# Mutating a nanobody against a GntR-type helix-turn-helix protein

The starting design was a 118-residue nanobody (VHH), modelled with its CDR loops and one framework face against an HTH gntR-type domain-containing protein from Bacilli. All structures were computer models, and all effects on binding were predicted from them rather than measured.

Target sequence: MKKYELISEEIRKRIGTAYYPEDQPIPDENSLAAEFQCSRMTMKRALDLLVAEGLLFRKKEATVHLL

Starting nanobody: QVQLVESGGGLVQAGGSLRLSCAASGSTSSIARTGWYRQAPGKERELVAAINSSGSSTYYADSVKGRFTISRDNAKNTVYLQMNSLKPEDTAVYYCAARLRGSTKLYWGQGTQVTVSS

This is the structural model for those sequences.
Amino acid sequence: MKKYELISEEIRKRIGTAYYPEDQPIPDENSLAAEFQCSRMTMKRALDLLVAEGLLFRKKEATVHLL
Amino acid sequence: QVQLVESGGGLVQAGGSLRLSCAASGSTSSIARTGWYRQAPGKERELVAAINSSGSSTYYADSVKGRFTISRDNAKNTVYLQMNSLKPEDTAVYYCAARLRGSTKLYWGQGTQVTVSS
């Protein structure tokens, strides 16, 4: 399984266990990349999977939100 | 446990208006946010607008800002999309989707066709 897929699965698990508060952005891509010890592009790719399935959406200026 | 039913689609001339409705039933108190997505033939589904359960937070895609307005009536468990100044490029099937709080459970409506003729 690719690294960005493993990261995507962990973030999905966090959503399903209410780890992130509703109505607030999740941590930004740079903060998440630092936490998961990956590049920003790897984190972007992981988050893009969750956006494509409808669990997240991006607002202007790179904030990412739970749907 | 949640059912979503869209209505209000149809054929309209460019510059016209339509109001879409997304009526939710079942265990609706757990919905965190409702979104309107659209998908045109040969294109990826895109989020057009979203609103949280209280109505205090909204989102619009750049392509629809100033023309579309999302709103909700919690007494009716219904989310609306008012679409004004419609363009042919707005032609798509429009879906509502809702995510439950603290969950990855997404519910999708059946879709309603919007066709904008020039």
């Amino acid at each position: 399984m690719k690294k960005y897929e493993l990261i995507s699965e962990e973030i999905r698990k966090r959503i399903g266990t209410a780890y992130y508060p509703e109505d607030q952005p999740i941590p930004d891509e740079n903060s998440l990349a630092a936490e998961f010890q990956c590049s920003r592009m790897t984190m972007k790719r992981a988050l893009d999977l969750l956006v494509a399935e409808g669990l997240l959406f991006r607002k202007k200026e790179a904030t990412v939100h739970l749907l | 446990q949640v059912q979503l039913v869209e209505s209000g689609g149809g054929l309209v001339q460019a510059g016209g208006s339509l109001r879409l409705s997304c009526a939710a039933s079942g265990s609706t108190s757990s919905i965190a946010r409702t979104g309107w997505y659209r998908q045109a033939p040969g294109k990826e589904r895109e989020l057009v607008a979203a609103i949280n359960s209280s109505g205090s937070s909204t989102y619009y895609a750049d392509s629809v800002k100033g023309r579309f307005t999302i709103s909700r009536d919690n007494a009716k468990n219904t989310v609306y999309l008012q679409m004004n100044s419609l363009k042919p490029e707005d032609t798509a099937v429009y879906y509502c989707a809702a995510r439950l709080r603290g969950s990855t459970k997404l519910y999708w409506g059946q879709g309603t066709q919007v066709t904008v003729s020039s």

Numbering is sequential along each chain and follows no antibody scheme. In CDR3, R99 formed a salt bridge with target E22, which also met nanobody R101 and the G102 backbone. Nanobody T104 and L106 covered target R12, I15, G54 and L55.

Nanobody R33, Y37, L47 and Y59 gathered around the hydrophobic target residues F57 and L67. Further polar contacts linked nanobody R33 and N52 to target D23, nanobody R45 to the target A52 backbone, and nanobody D62 to target K60. Each step mutated the incumbent, the best design so far.

## Step 1: G35S+G102I

G35S+G102I was predicted to be very damaging. In CDR1, serine only grazed target L67, as glycine had. In CDR3, isoleucine gave up the backbone hydrogen bond to target E22 for glancing contacts with target G16, T17 and A18. Nanobody S103 gained a backbone bond to target G16, but R33, Y37 and R45 lost contacts. Neither mutation was isolated, and both were dropped.

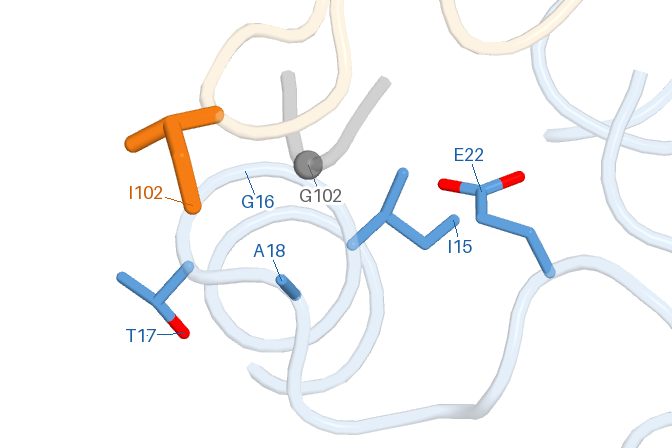
G102I near target I15, G16, T17, A18 and E22, with the old residue gray, the new one orange and target residues blue. Only one of the repeated predictions is pictured each time, with dashes for its possible hydrogen bonds; the text follows the consensus of the predictions, so the two can differ.

## Step 2: S103T

With S103T, predicted affinity increased, and the variant became the incumbent. Threonine kept the hydroxyl and added a methyl group at this CDR3 position. Both residues merely brushed target I15 and G16, so the contacts did not explain the gain.

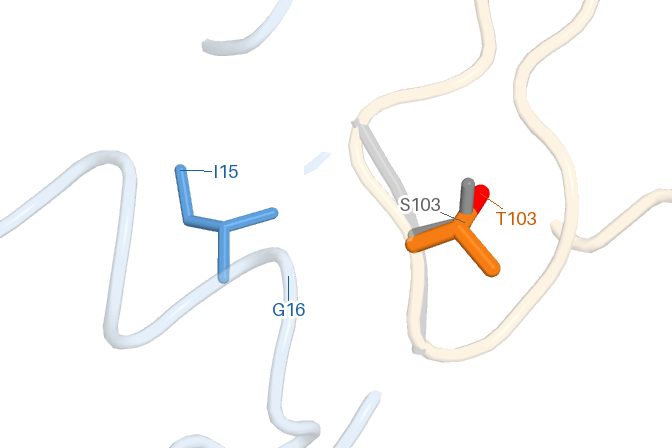
S103T beside target I15 and G16.

## Step 3: G102R

The calculation strongly disfavored G102R. Arginine lay against target A18, but the backbone hydrogen bond to target E22 disappeared, as did the bond from nanobody R45 to target A52. Glycine may have allowed a loop shape that larger residues strained, and it was retained.

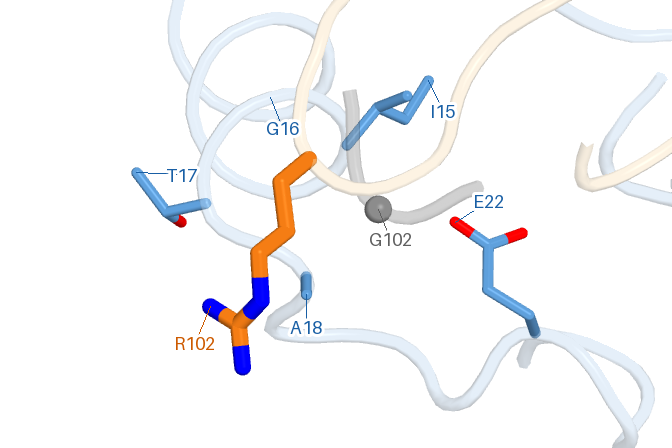
G102R with target I15, G16, T17, A18 and E22.

## Step 4: G102L+L106G

G102L+L106G left the nanobody far less likely to bind, by the model, and was discarded. It replaced both the glycine bonded to target E22 and the CDR3 leucine covering target G54 and L55. The variant could not be placed reliably, so its contacts were unknown.

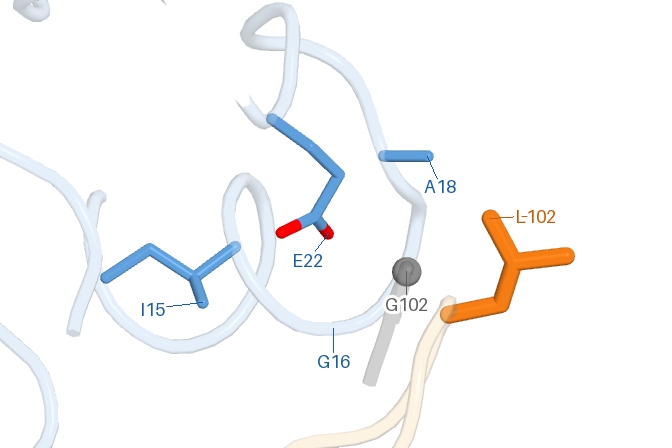
G102L with target I15, G16, A18 and E22.

## Step 5: R33W

Predicted affinity decreased sharply with R33W, so arginine stayed in CDR1. Like arginine, tryptophan rested on target F57 and L67 and hydrogen-bonded to the target L66 backbone. Elsewhere, nanobody Y59 lost its packing against target K59, and nanobody L106 against target L55. The rigid ring may have shifted the fit of the wider interface.

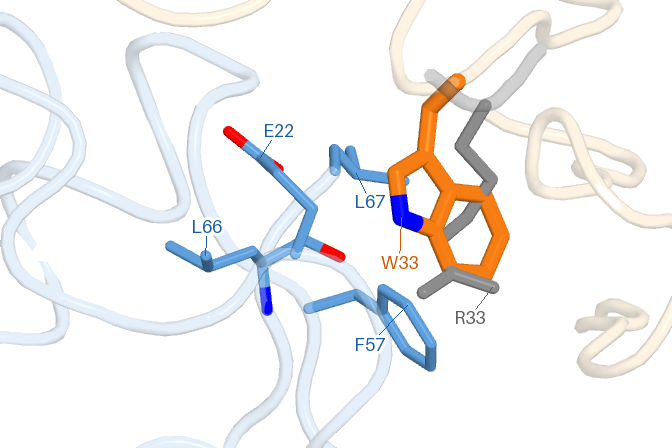
R33W among target E22, F57, L66 and L67.

## Step 6: L106H

L106H was predicted to be highly damaging and was not kept. Histidine traded leucine's packing against target G54 and L55 for a hydrogen bond to the target L67 backbone. Framework contacts also rearranged, with L47 moving from target F57 to target L67. A polar bond apparently could not replace the nonpolar cover.

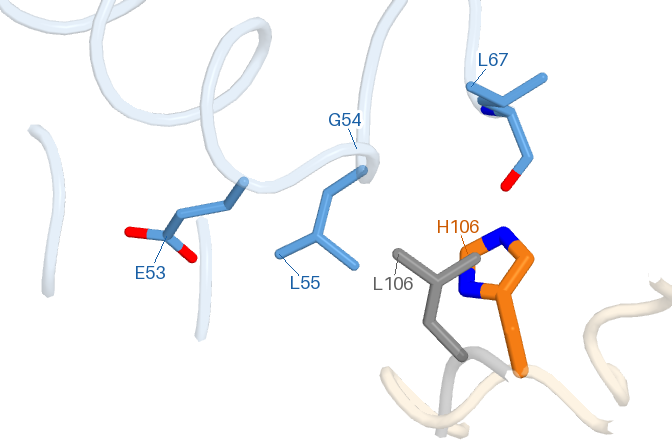
L106H near target E53, G54, L55 and L67.

## Step 7: S57D+R101K

The calculation favored S57D+R101K, and both mutations were carried forward. In CDR2, serine had scarcely reached target K59, whereas aspartate formed a salt bridge with it. In CDR3, lysine made only slight contact with target E22, where arginine had packed. The new charge pair was the likelier source of the gain, although neither mutation was tested alone.

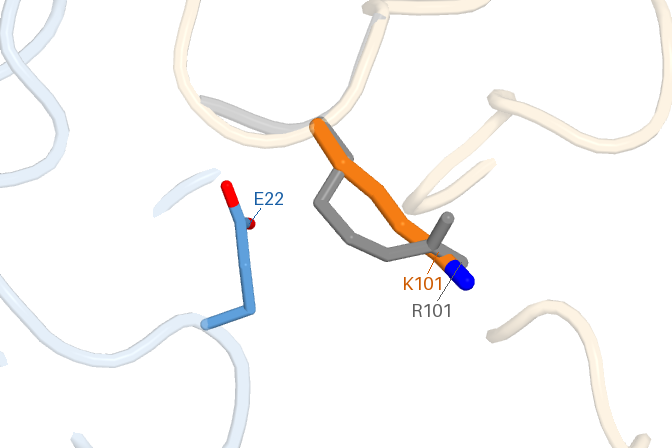
R101K beside target E22.

## Step 8: D57F

D57F made binding much less likely in the model, and the incumbent stood. Phenylalanine removed the charge that had paired with target K59, and no dependable pose emerged. The result fitted a preference for an acidic partner beside that lysine, though the ring's bulk may also have mattered.

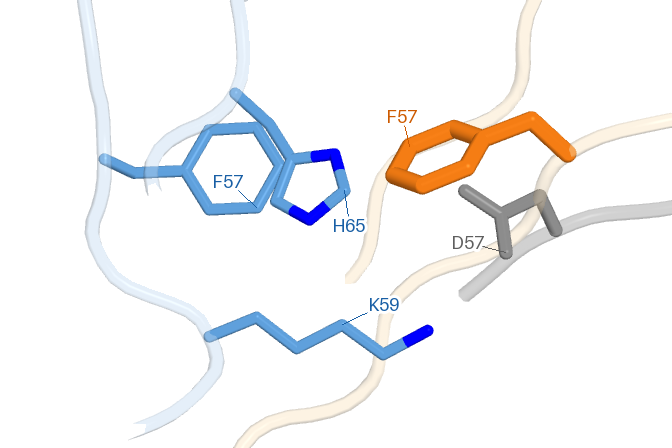
Nanobody D57F with target F57, K59 and H65.

## Step 9: G35T

G35T caused a large decrease in predicted affinity and was rejected. Glycine had only lightly touched target L67, and the variant's placement was uncertain. A plausible reading, also consistent with step 1, was that this position had little room for a side chain.

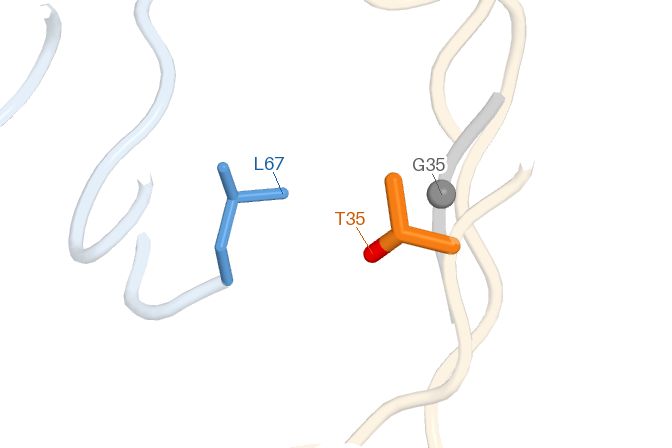
G35T beside target L67.

## Step 10: R99Y+L106S

R99Y+L106S was heavily disfavored by the calculation and set aside. Nanobody R99 had paired with target E22 while packing against target L67 and bonding to its backbone. Tyrosine lacked the charge, and serine lacked the nonpolar bulk that had covered target G54 and L55. No trustworthy complex was obtained, and the two effects could not be separated.

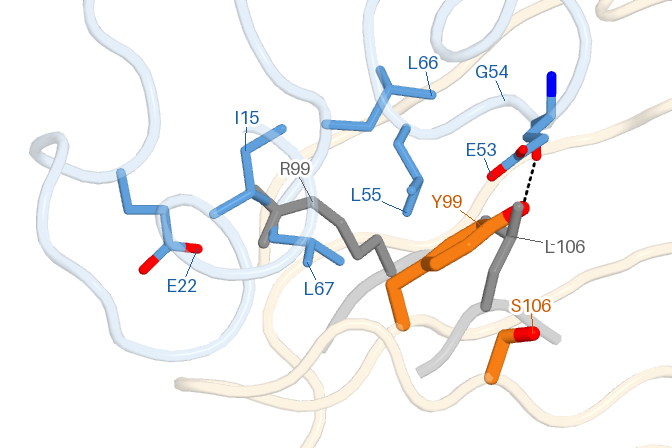
R99Y+L106S with target I15, E22, E53, G54, L55, L66 and L67.

## Step 11: R99V

R99V on its own was predicted to be severely damaging, so arginine remained. The model found no convincing pose. Valine, being short and uncharged, presumably could not link target E22 and L67 as arginine had.

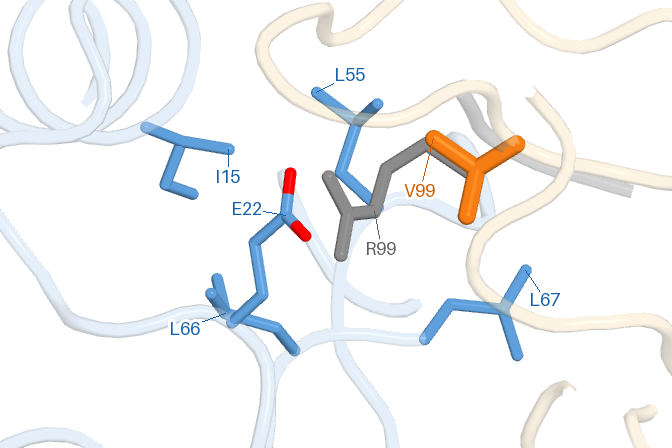
R99V with target I15, E22, L55, L66 and L67.

## Step 12: T104E

T104E was predicted to be advantageous and joined the incumbent. Glutamate preserved the CDR3 packing against target R12, I15 and L55 and extended it to target G16. Framework Y37 also gained a hydrogen bond to the target G54 backbone. The longer side chain probably filled the site better, and its charge may have suited target R12, although no salt bridge was seen.

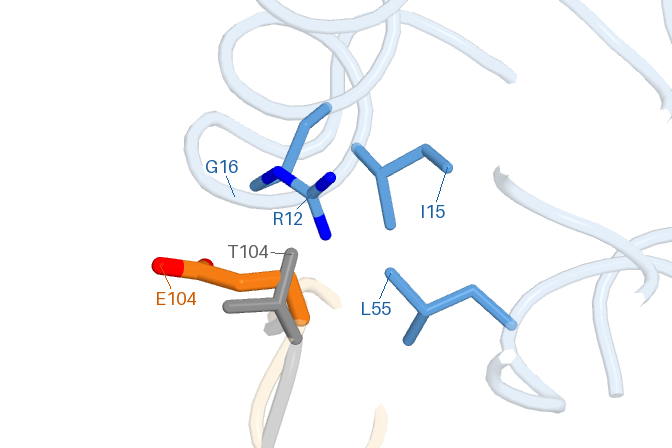
T104E among target R12, I15, G16 and L55.

## Step 13: T103I

Predicted affinity decreased with T103I, and threonine was kept. Isoleucine skimmed target I15 and G16 just as threonine had. Nanobody Y37, L47 and L106 gained packing against target L67, but nanobody G102 lost its bond to target E22, and nanobody E104 its packing against target L55. Position 103 therefore seemed to act through the seating of the loop.

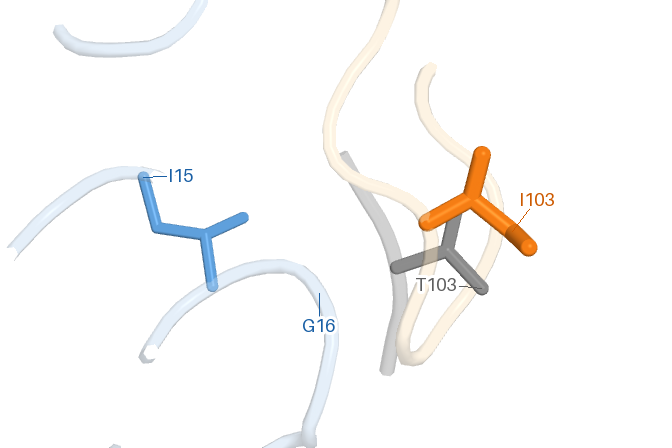
T103I beside target I15 and G16.

## Step 14: R33F+G102Y

By the model, R33F+G102Y was far less likely to bind, and it went no further. Phenylalanine stayed against target F57 and L67 but lost the hydrogen bond to the target L66 backbone. Tyrosine lay against target A18 and E22 and kept the backbone bond to E22. Preserving that bond was thus not enough, though either mutation could have caused the decline.

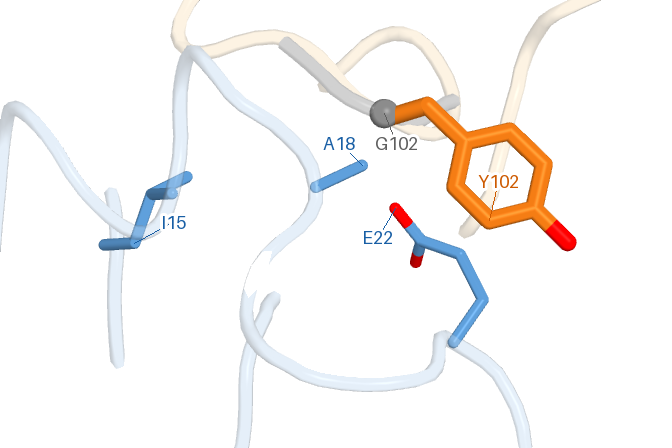
G102Y near target I15, A18 and E22.

## Step 15: R33Y+L106F

R33Y+L106F lowered predicted affinity steeply, leaving the incumbent unchanged. Aromatic rings replaced the arginine against target F57, L66 and L67 and the leucine against target G54 and L55. They may have fitted poorly, but without a reliable pose the cause remained open.

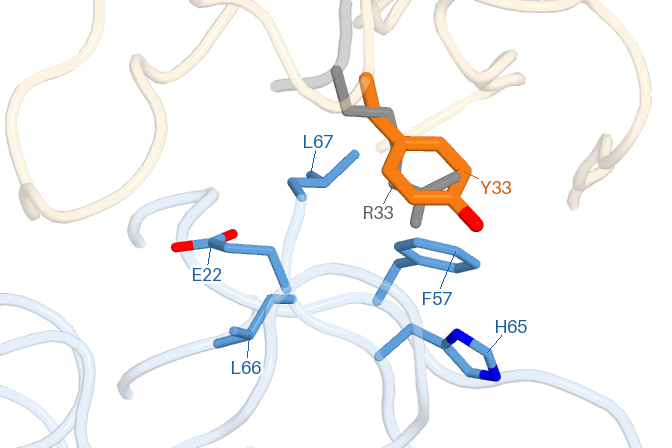
R33Y with target E22, F57, H65, L66 and L67.

## Step 16: G35D+A50H

The calculation strongly disfavored G35D+A50H, and neither mutation was adopted. The original small residues, in CDR1 and CDR2, had both just reached target L67. Larger polar groups may have crowded that leucine, but the variant could not be positioned with confidence.

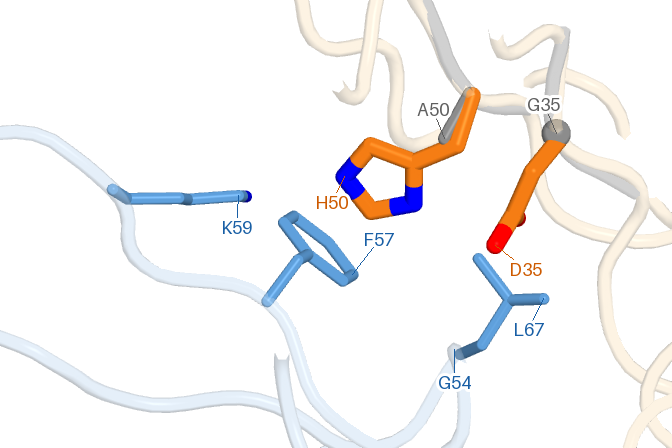
G35D+A50H laid onto the incumbent's pose, with target G54, F57, K59 and L67.

## The final design and what the target wants

The best design carried S57D+R101K+S103T+T104E. Its interface was modelled with confidence, and its predicted affinity was far above that of the start.

Final nanobody: QVQLVESGGGLVQAGGSLRLSCAASGSTSSIARTGWYRQAPGKERELVAAINSSGSDTYYADSVKGRFTISRDNAKNTVYLQMNSLKPEDTAVYYCAARLKGTEKLYWGQGTQVTVSS

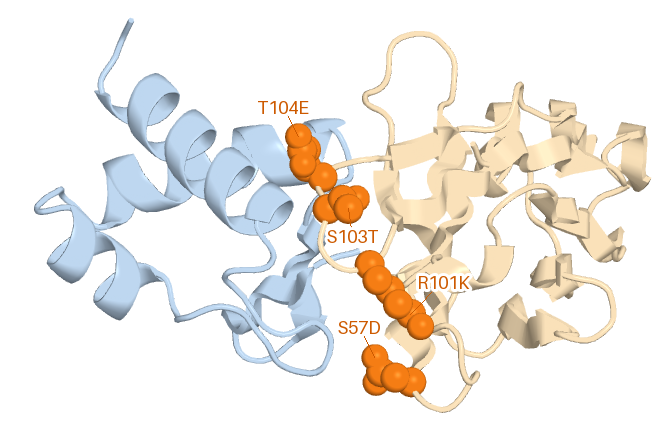
The final complex, with the target pale blue, the nanobody pale orange and the mutated side chains as orange spheres.

The predictions favored keeping the core of the interface: nanobody R33 against target F57, L66 and L67, nanobody R99 between target E22 and L67, and the aliphatic nanobody L106 over target G54 and L55. Nanobody Y37, R45, L47 and Y59 added contacts but were never varied.

Around that core, the predictions favored acidic nanobody residues near basic target ones, with E104 beside R12 and D57 (introduced together with K101) beside K59. At nanobody position 103, they preferred threonine to serine or isoleucine.

They disfavored every variant with an aromatic residue at nanobody position 33, an uncharged one at 99, a replacement for L106, or a side chain in place of G35 or G102, although many of these mutations were tested only in pairs.